Biochemist: The target is the Mutator mutT protein from Balneolaceae, and the site poses a mixed problem. Acidic side chains sit beside exposed tryptophans and a strand whose backbone is open to pairing, so a binder has to satisfy charge, greasy surface and backbone together. The 69-residue minibinder we start from lays strands and loops across it.
Target sequence: MQPLVKFLKQRLIKNLPGRPSQLKMAPAQKNDGQRRKMTPSEQAHQSSVLVLLFPNEQEELELVLTLRSGDIDHGGQISFPGGRAESGESPEETALREAHEEIGITPESVTTIGQLSELYVSHSENRVTPVVGFMNQRPVFNLNRAEVEEVFAVELNSLAHKENLVVEDWELGQHTYEVPYWDVHRVPLWGATAMMLNELLELRKEFTED
Starting design, our first reference: MSRREALERINEAAVESFSDEVIEELARLFDKFSKSEKAGYLLIYSFKGDDYLVMYRKRRNFLYVQKIR

Predicted complex (target, then binder):
């Protein structure tokens, strides 16, 4: 088992960096001088995503990502495999079921390591639990093209390089936002996915600095 | 713009699946965004009854497009 994965298995049961880490990668509207405080509504949906790690041929850890197929809410975004919980599911069950449905990952081939902090996505009223998983080799993918346009993987080490982290002003619809993102694909890695990923990268930094 | 020229500026899936009329409109959007001062755009673009997710980043000088179903 990879040393970082062993570290995460022990680390994820302790106090996590949480929302402060997530907010470092949140887009900020330029005409709003401060980030708004957001509290989940009682009617917020429960969702889980699978943060799946595996070693490449050089024994470097890679992270599985998807490019979502078109609908208004999810199209054109890089995201972890995942979706809404069904009645009675644990976050792990939701993440594994959705990964199986979307990219063909066999649930039994994944070792669940733990969970990152929940992320609340206010525009969709969705509480997202990221589940960290590990496979000991590169997954064999079988895409549901209705849900996923592309599946790919990125080395965790490349996400730690400063030249891949970019902050720019973008027009999102009719408003200008300051957007932090990782420039590792022709589609930027930003938004909720980047917010969850930043927490993982801060834990990775703890590991490398120890 | 020819389809071969479009492949240099627009994602392959779009160039292979959309009509010539749509590709020409996307080429016009590319020209508009590439001359703009903004570093990026993300919007829903309506054309002839269909909606498209359109993303442009000056850093990549590339237009990524998906048709919304």
């Amino acid at each position: 088992m990879q040393p970082l994965v062993k570290f995460l298995k022990q680390r994820l049961i302790k106090n996590l960096p949480g929302r402060p880490s997530q907010l470092k990668m949140a887009p900020a509207q330029k005409n709003d001088g401060q980030r708004r405080k957001m509290t989940p509504s009682e009617q917020a949906h429960q969702s889980s995503v699978l943060v799946l790690l595996f070693p490449n041929e050089q024994e470097e850890l890679e992270l599985v990502l998807t490019l979502r197929s078109g609908d208004i809410d999810h199209g054109g975004q890089i995201s972890f495999p995942g979706g809404r919980a069904e009645s009675g599911e644990s976050p792990e069950e939701t993440a594994l079921r959705e990964a199986h449905e979307e990219i063909g990952i066999t649930p039994e081939s994944v070792t669940t390591i733990g969970q990152l902090s929940e992320l609340y996505v206010s525009h969709s009223e969705n509480r997202v639990t990221p589940v960290v998983g590990f496979m000991n080799q590169r997954p064999v993918f079988n895409l549901n093209r209705a849900e996923v346009e592309e599946v790919f993987a990125v080395e965790l080490n490349s996400l730690a390089h400063k030249e891949n982290l970019v902050v720019e002003d973008w027009e999102l619809g009719q408003h200008t936002y300051e957007v932090p993102y990782w420039d590792v694909h022709r589609v930027p890695l930003w938004g909720a996915t980047a917010m969850m990923l930043n927490e993982l990268l801060e834990l990775r930094k703890e590991f490398t600095e120890d | 713009m020819s389809r071969r020229e479009a492949l240099e500026r627009i994602n392959e899936a779009a160039v292979e699946s959309f009509s010539d009329e749509v590709i020409e409109e996307l080429a016009r959007l590319f020209d508009k965004f590439s001359k703009s001062e903004k570093a990026g755009y993300l919007l829903i673009y309506s054309f002839k009854g269909d909606d498209y997710l359109v993303m442009y980043r000056k850093r990549r000088n590339f237009l990524y497009v998906q048709k919304i179903r």

Structural biologist: One caution first: every structure and outcome we discuss is computed, not measured, so experiments could disagree.

Biochemist: Start with Arg57→Lys + Arg59→Ile. Arg57, on the second strand, packs on the target's Trp170, Tyr181 and Pro188, forms a salt bridge with Asp183 and bonds to the backbone of His185 and Arg186. Arg59, in the loop after it, packs on Val166 and also pairs with Asp183. What does the change do?

Structural biologist: The design is far inferior by the score, so the reference stays. The model finds no reliable placement for this binder, which leaves no new contacts to read. Losing one of two positive charges near Asp183 may contribute, but the pair can't be separated here.

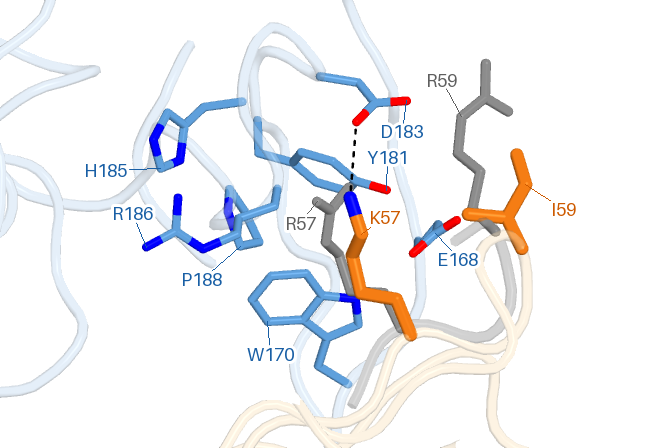
Close-up of Arg57→Lys + Arg59→Ile, old side chains gray and new ones orange, with the target's Glu168, Trp170, Tyr181, Asp183, His185, Arg186 and Pro188 in blue. These views use one predicted model apiece and draw its polar contacts as dashes; some don't hold up in repeat predictions, and the text doesn't count them.

Biochemist: Then take Arg59 alone, with Arg59→Val. The arginine's contacts are Val166 and the salt bridge with Asp183.

Structural biologist: This design scores below the reference and is set aside. Val59 makes only marginal contact with the target's Glu168, Tyr181 and Asp183. A short, uncharged side chain can't replace the salt bridge, which probably explains the loss.

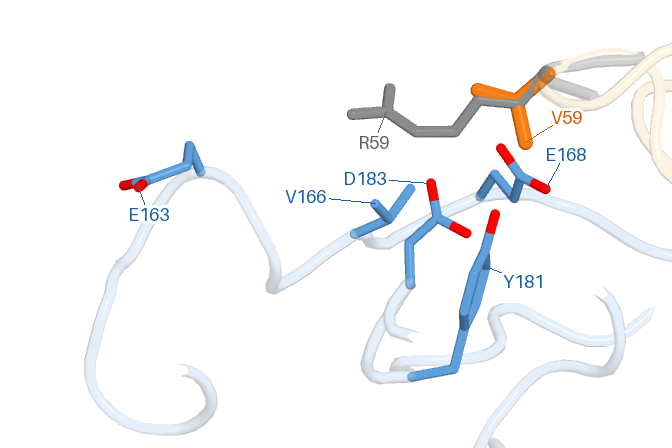
Close-up of Arg59→Val with the target's Glu163, Val166, Glu168, Tyr181 and Asp183.

Biochemist: Next is Leu42→Ala, on the first strand. Leu42 packs on the target's Leu172 and Trp190, while its backbone hydrogen-bonds with the backbone of Glu171 and Gly173.

Structural biologist: The score is level with the reference, which we keep. Ala42 loses the side-chain packing but retains both backbone bonds. Perhaps the strand pairing matters more here than the leucine's bulk.

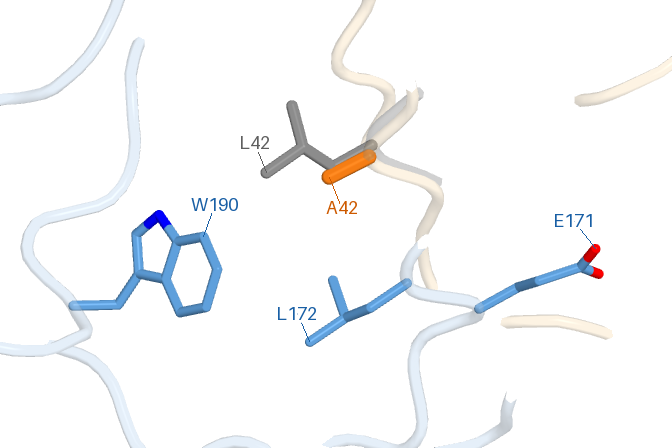
Close-up of Leu42→Ala with the target's Glu171, Leu172 and Trp190.

Biochemist: What about its neighbour, Tyr41→Leu? The tyrosine packs on the target's Glu171.

Structural biologist: Again there is no real difference, and the reference stands. Leu41 still packs on Glu171, and the binder's Tyr64 now also touches Gly76. The tyrosine's ring and hydroxyl seem dispensable at this position.

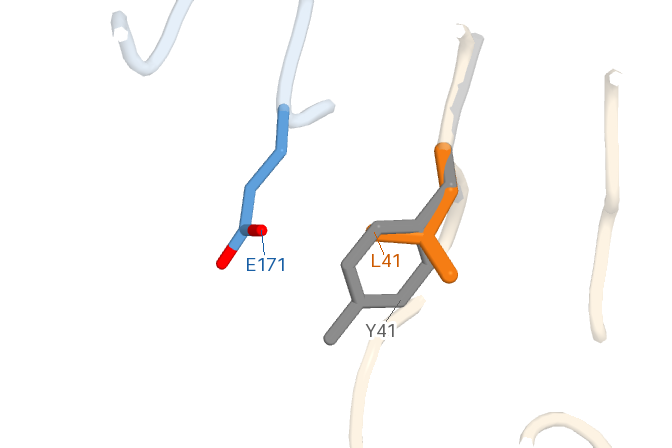
Close-up of Tyr41→Leu with the target's Glu171.

Biochemist: Now Arg60→Tyr + Gln66→Asp. Arg60, in a loop, pairs with Asp183 and bonds to the backbone of His185. Gln66, on the third strand, packs on Ser69 and Gly70; its side chain bonds to the backbone of Arg68, Gly70 and Gly76 and to Glu149.

Structural biologist: The design is far inferior and is dropped. No trustworthy pose emerges, so the new contacts are unknown. One mutation removes a positive charge near Asp183 and the other adds a negative one near Glu149; either could hurt, and this test can't say which does.

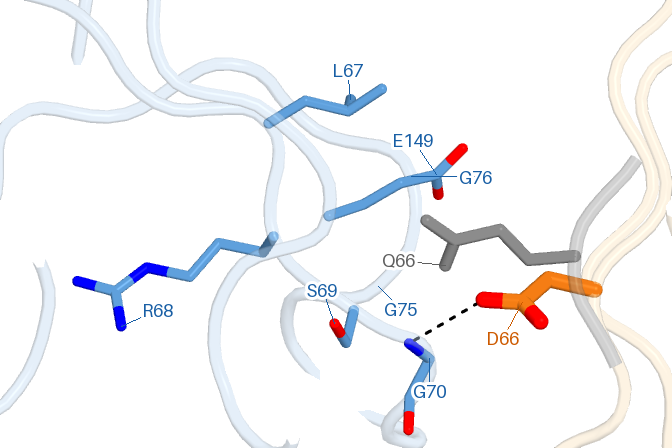
Close-up of Gln66→Asp with the target's Leu67, Arg68, Ser69, Gly70, Gly75, Gly76 and Glu149.

Biochemist: Consider Ala39→Ser + Tyr41→His. Ala39 sits in the loop before the first strand and packs on Glu168; Tyr41 packs on Glu171.

Structural biologist: The pair scores about the same as the reference, so nothing carries forward. Ser39 keeps its packing and gains a backbone-to-backbone bond with Asp169, while His41 adds a hydrogen bond to Glu171. These extra polar contacts bring no visible gain, and the contacts don't show why.

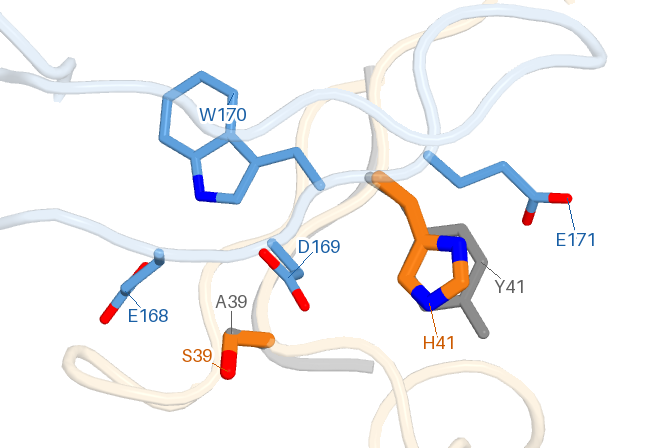
Close-up of Ala39→Ser + Tyr41→His with the target's Glu168, Asp169, Trp170 and Glu171.

Biochemist: Back to the second arginine, with Arg59→Phe. It would replace the Val166 packing and the Asp183 salt bridge with a large aromatic ring.

Structural biologist: It is predicted to bind much more weakly, and the reference is unchanged. The model can't place the binder with confidence, so Phe59 has no contacts to report. An uncharged ring has no answer to Asp183, which is a likely part of the trouble.

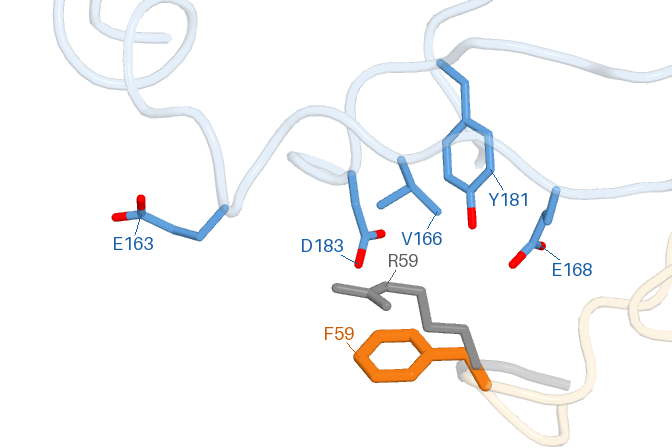
Close-up of Arg59→Phe with the target's Glu163, Val166, Glu168, Tyr181 and Asp183.

Biochemist: Lys38→Met also gives up a charge. Lys38, in the loop before the first strand, packs on Glu171 and forms a salt bridge with it.

Structural biologist: This one is superior by the score and becomes the new reference. Met38 leaves Glu171 and packs on the target's Asp169, Trp170 and Thr176. A long nonpolar side chain against tryptophan plausibly repays the lost salt bridge.

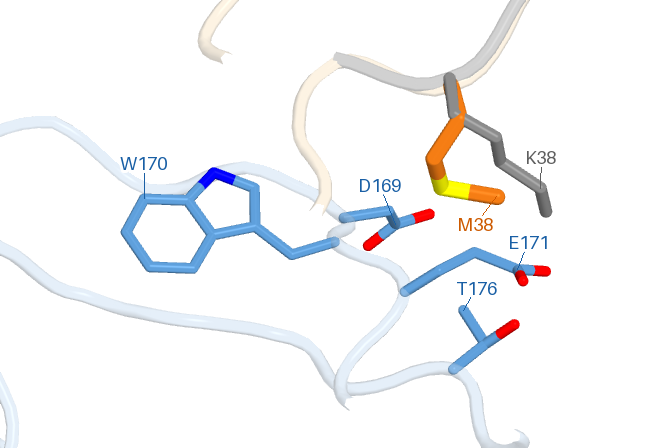
Close-up of Lys38→Met with the target's Asp169, Trp170, Glu171 and Thr176.

Biochemist: With Met38 in place, try Tyr64→Val + Gln66→His on the third strand. Tyr64 packs on Leu67 and Val187 and hydrogen-bonds to Glu149; Gln66 keeps its bonds to the target's backbone and to Glu149.

Structural biologist: The outcome is a near tie, and the reference holds. Val64 touches Arg186 and Val187 only lightly, and His66 packs on Leu67 and Gly76 without the glutamine's hydrogen bonds. Elsewhere, Arg59 gains packing on Glu168, while the binder's Glu12 comes near Glu149, a like charge. The gains may offset the losses.

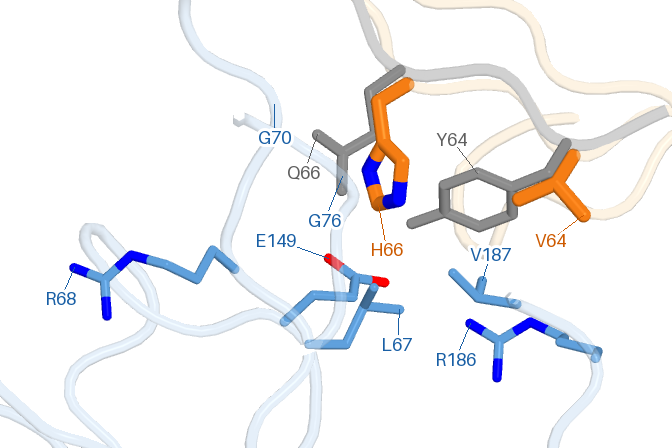
Close-up of Tyr64→Val + Gln66→His with the target's Leu67, Arg68, Gly70, Gly76, Glu149, Arg186 and Val187.

Biochemist: How about Ala39→Gln + Arg60→Asn? In this reference Ala39 packs on Glu168 and shares a backbone bond with Asp169, and Arg60 still pairs with Asp183 and bonds to the backbone of His185.

Structural biologist: The score barely moves, so neither mutation is kept. Gln39 retains both contacts and adds a side-chain bond to Asp169's backbone. Asn60 gives up the salt bridge but bonds to Arg186's backbone, and Met55 now packs on Trp170. New polar contacts may compensate for the missing charge.

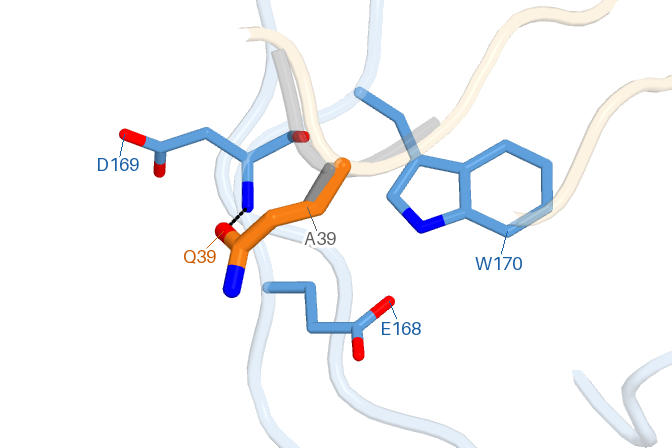
Close-up of Ala39→Gln with the target's Glu168, Asp169 and Trp170.

Biochemist: Then Ala13→Pro + Tyr64→Phe. Ala13, in a loop, has no steady contact with the target. Tyr64 packs on Leu67 and Val187 and bonds to Glu149.

Structural biologist: The pair scores above the reference and replaces it. Pro13 still has no steady contact, while Phe64 packs on Leu67, Gly76 and Val187 without the bond to Glu149. Asn11 gains a hydrogen bond to Arg186 and Arg59 packs on Glu168, though Gln66 loses its bond to Gly70 and Glu12 sits near Glu149. A fully nonpolar ring may suit this patch, but the two mutations can't be credited separately.

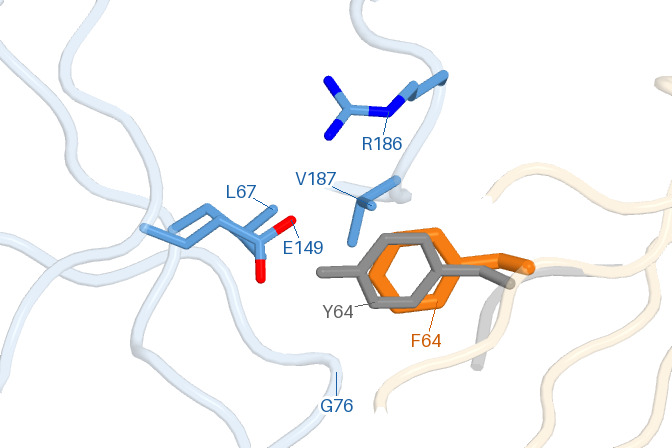
Close-up of Tyr64→Phe with the target's Leu67, Gly76, Glu149, Arg186 and Val187.

Biochemist: From there, Ala39→Gly + Arg60→Glu. The alanine packs on Glu168 and has its backbone bond with Asp169; the arginine holds Asp183 and His185's backbone.

Structural biologist: It is inferior by the score, so we don't adopt it. Gly39 keeps only the backbone bond, and Glu60 merely grazes Arg186. Met38 and Met55 pick up packing, but Asn11 loses its bond to Arg186 and Arg57 its contact with Tyr181. Putting a negative charge near Asp183 is a likely cost, though the glycine may share the blame.

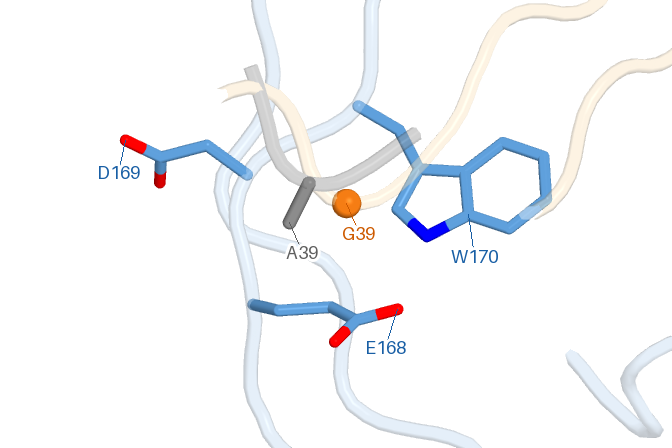
Close-up of Ala39→Gly with the target's Glu168, Asp169 and Trp170.

Biochemist: What of Met38→Pro + Arg57→Phe? Met38 packs on Asp169, Trp170 and Thr176. Arg57 has its earlier contacts plus a hydrogen bond to Tyr181.

Structural biologist: The modelled interaction gets weaker, and the reference remains. Pro38 touches only Glu171. Phe57 still packs on Trp170 and Pro188 but loses the salt bridge and every hydrogen bond. An aromatic ring can supply the packing, not the charge, which fits the drop, although the proline may add to it.

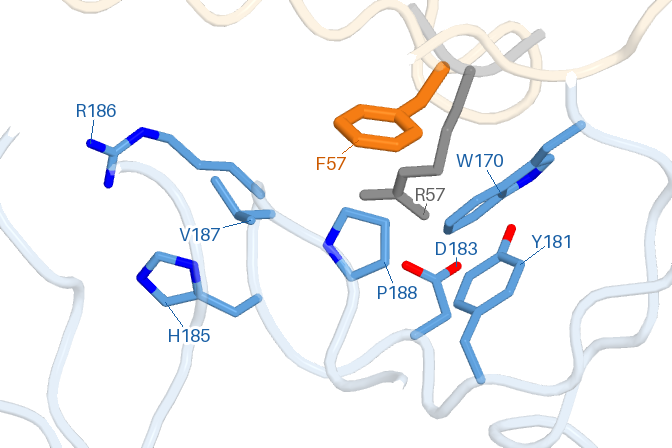
Close-up of Arg57→Phe with the target's Trp170, Tyr181, Asp183, His185, Arg186, Val187 and Pro188.

Biochemist: A milder pair is Met38→Leu + Phe62→Met. Phe62, in a loop, packs on the target's Arg186; Met38 is as before.

Structural biologist: This design also scores below the reference and is left behind. Leu38 packs on Glu171 rather than the Trp170 patch, and Met62 makes no steady contact, though Asn11 now packs on Arg186. The branched leucine may reach less well than methionine, but lost packing at Phe62 could matter equally.

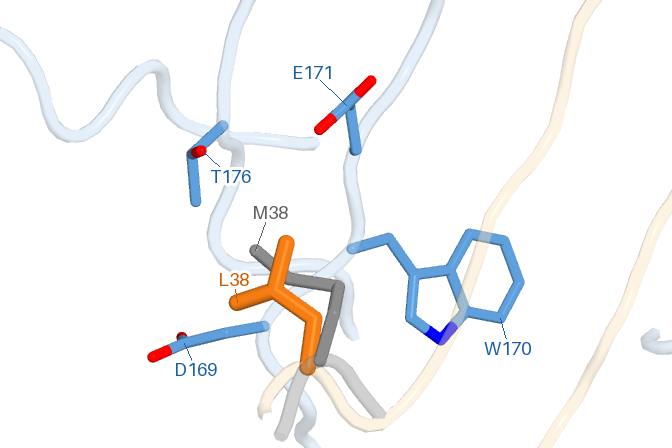
Close-up of Met38→Leu with the target's Asp169, Trp170, Glu171 and Thr176.

Biochemist: Next, Leu42→Val + Gln66→Lys. Leu42 packs on Leu172 and Trp190 beside its backbone bonds, and Gln66 bonds to the backbone of Arg68 and Gly76 and to Glu149.

Structural biologist: It comes out even, so the reference carries on. Val42 keeps the backbone bonds and the packing, adding Trp170. Lys66 trades the hydrogen bonds for a salt bridge with Glu149 and still packs on Gly70. A positive charge opposite Glu149 seems a fair exchange.

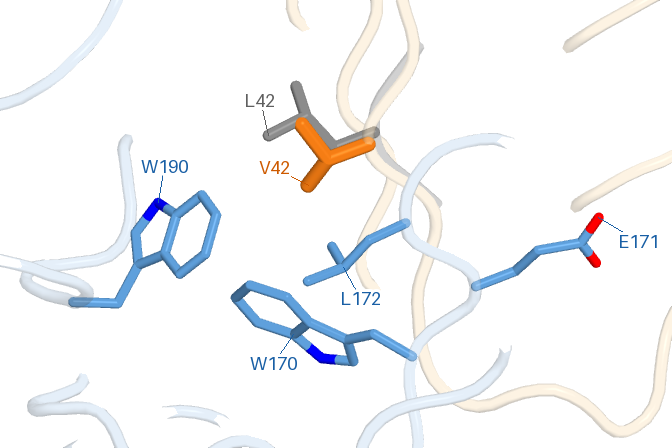
Close-up of Leu42→Val with the target's Trp170, Glu171, Leu172 and Trp190.

Biochemist: And Leu42→Glu, by itself, at the same strand position?

Structural biologist: Predicted binding weakens greatly, and the mutation is rejected. Glu42 retains both backbone bonds and packs on Trp190 but loses Leu172, and Ile68 loses Asp71. A charged side chain against this nonpolar surface is the likely problem, since the smaller, uncharged alanine costs nothing noticeable.

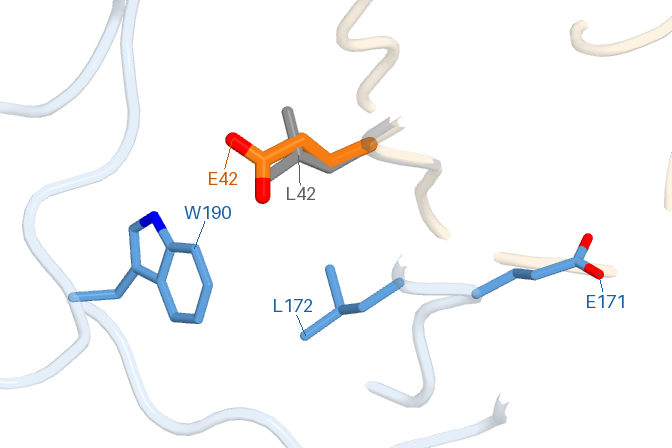
Close-up of Leu42→Glu with the target's Glu171, Leu172 and Trp190.

Biochemist: Gly40→Leu adds a side chain where there is none. Gly40, on the first strand, contributes a backbone bond with Glu171.

Structural biologist: The design is inferior by the score, and the reference stays. Leu40 keeps that bond and packs on Trp170, but Arg57 loses its packing on Trp170 and Tyr181, and Arg59 loses Glu168. The added bulk probably displaces better contacts.

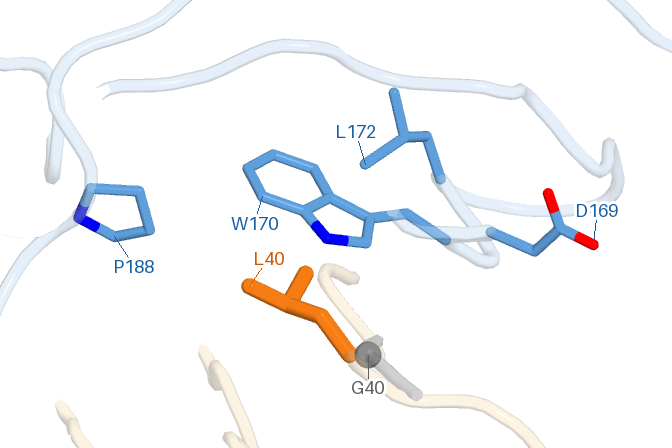
Close-up of Gly40→Leu with the target's Asp169, Trp170, Leu172 and Pro188.

Biochemist: So which design finishes as the best?

Structural biologist: The one carrying Lys38→Met, Ala13→Pro and Tyr64→Phe, which is predicted to bind more tightly than the start.
Final design: MSRREALERINEPAVESFSDEVIEELARLFDKFSKSEMAGYLLIYSFKGDDYLVMYRKRRNFLFVQKIR

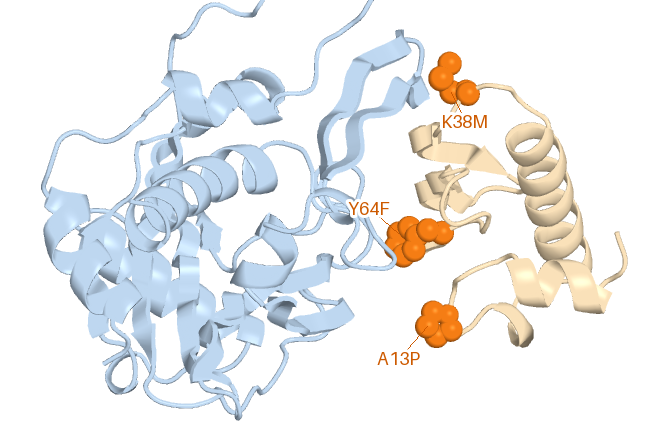
The whole final complex, target pale blue and binder pale orange, with the side chains that differ from the start, Pro13, Met38 and Phe64, as orange spheres.

Biochemist: What does this target want from a binder, then?

Structural biologist: The predictions favor positive charge facing Asp183. Arg59 is the clearest case, because valine and phenylalanine each fail there alone. Arg57 probably matters too, but both of its replacements came with a second mutation. Position 60 is looser: asparagine is tolerated in a pair, while the pair carrying glutamate loses ground.

Biochemist: And the greasy parts?

Structural biologist: Position 38 favors a long, flexible nonpolar side chain against Trp170; leucine and proline look poorer, each in a pair. Position 64 seems to accept a nonpolar ring, with Pro13 sharing the credit. On the first strand, keep the backbone pairing, keep Gly40 small and keep position 42 uncharged; leucine, valine or alanine will do. Positions 39 and 41 tolerate several side chains, though glycine at 39 is in doubt. Near Glu149, position 66 accepts glutamine, and histidine or lysine in pairs, whereas aspartate appears in a failed one. Above all, avoid placing negative charge against the acidic or nonpolar patches, and avoid bulk that pushes the arginines off their contacts.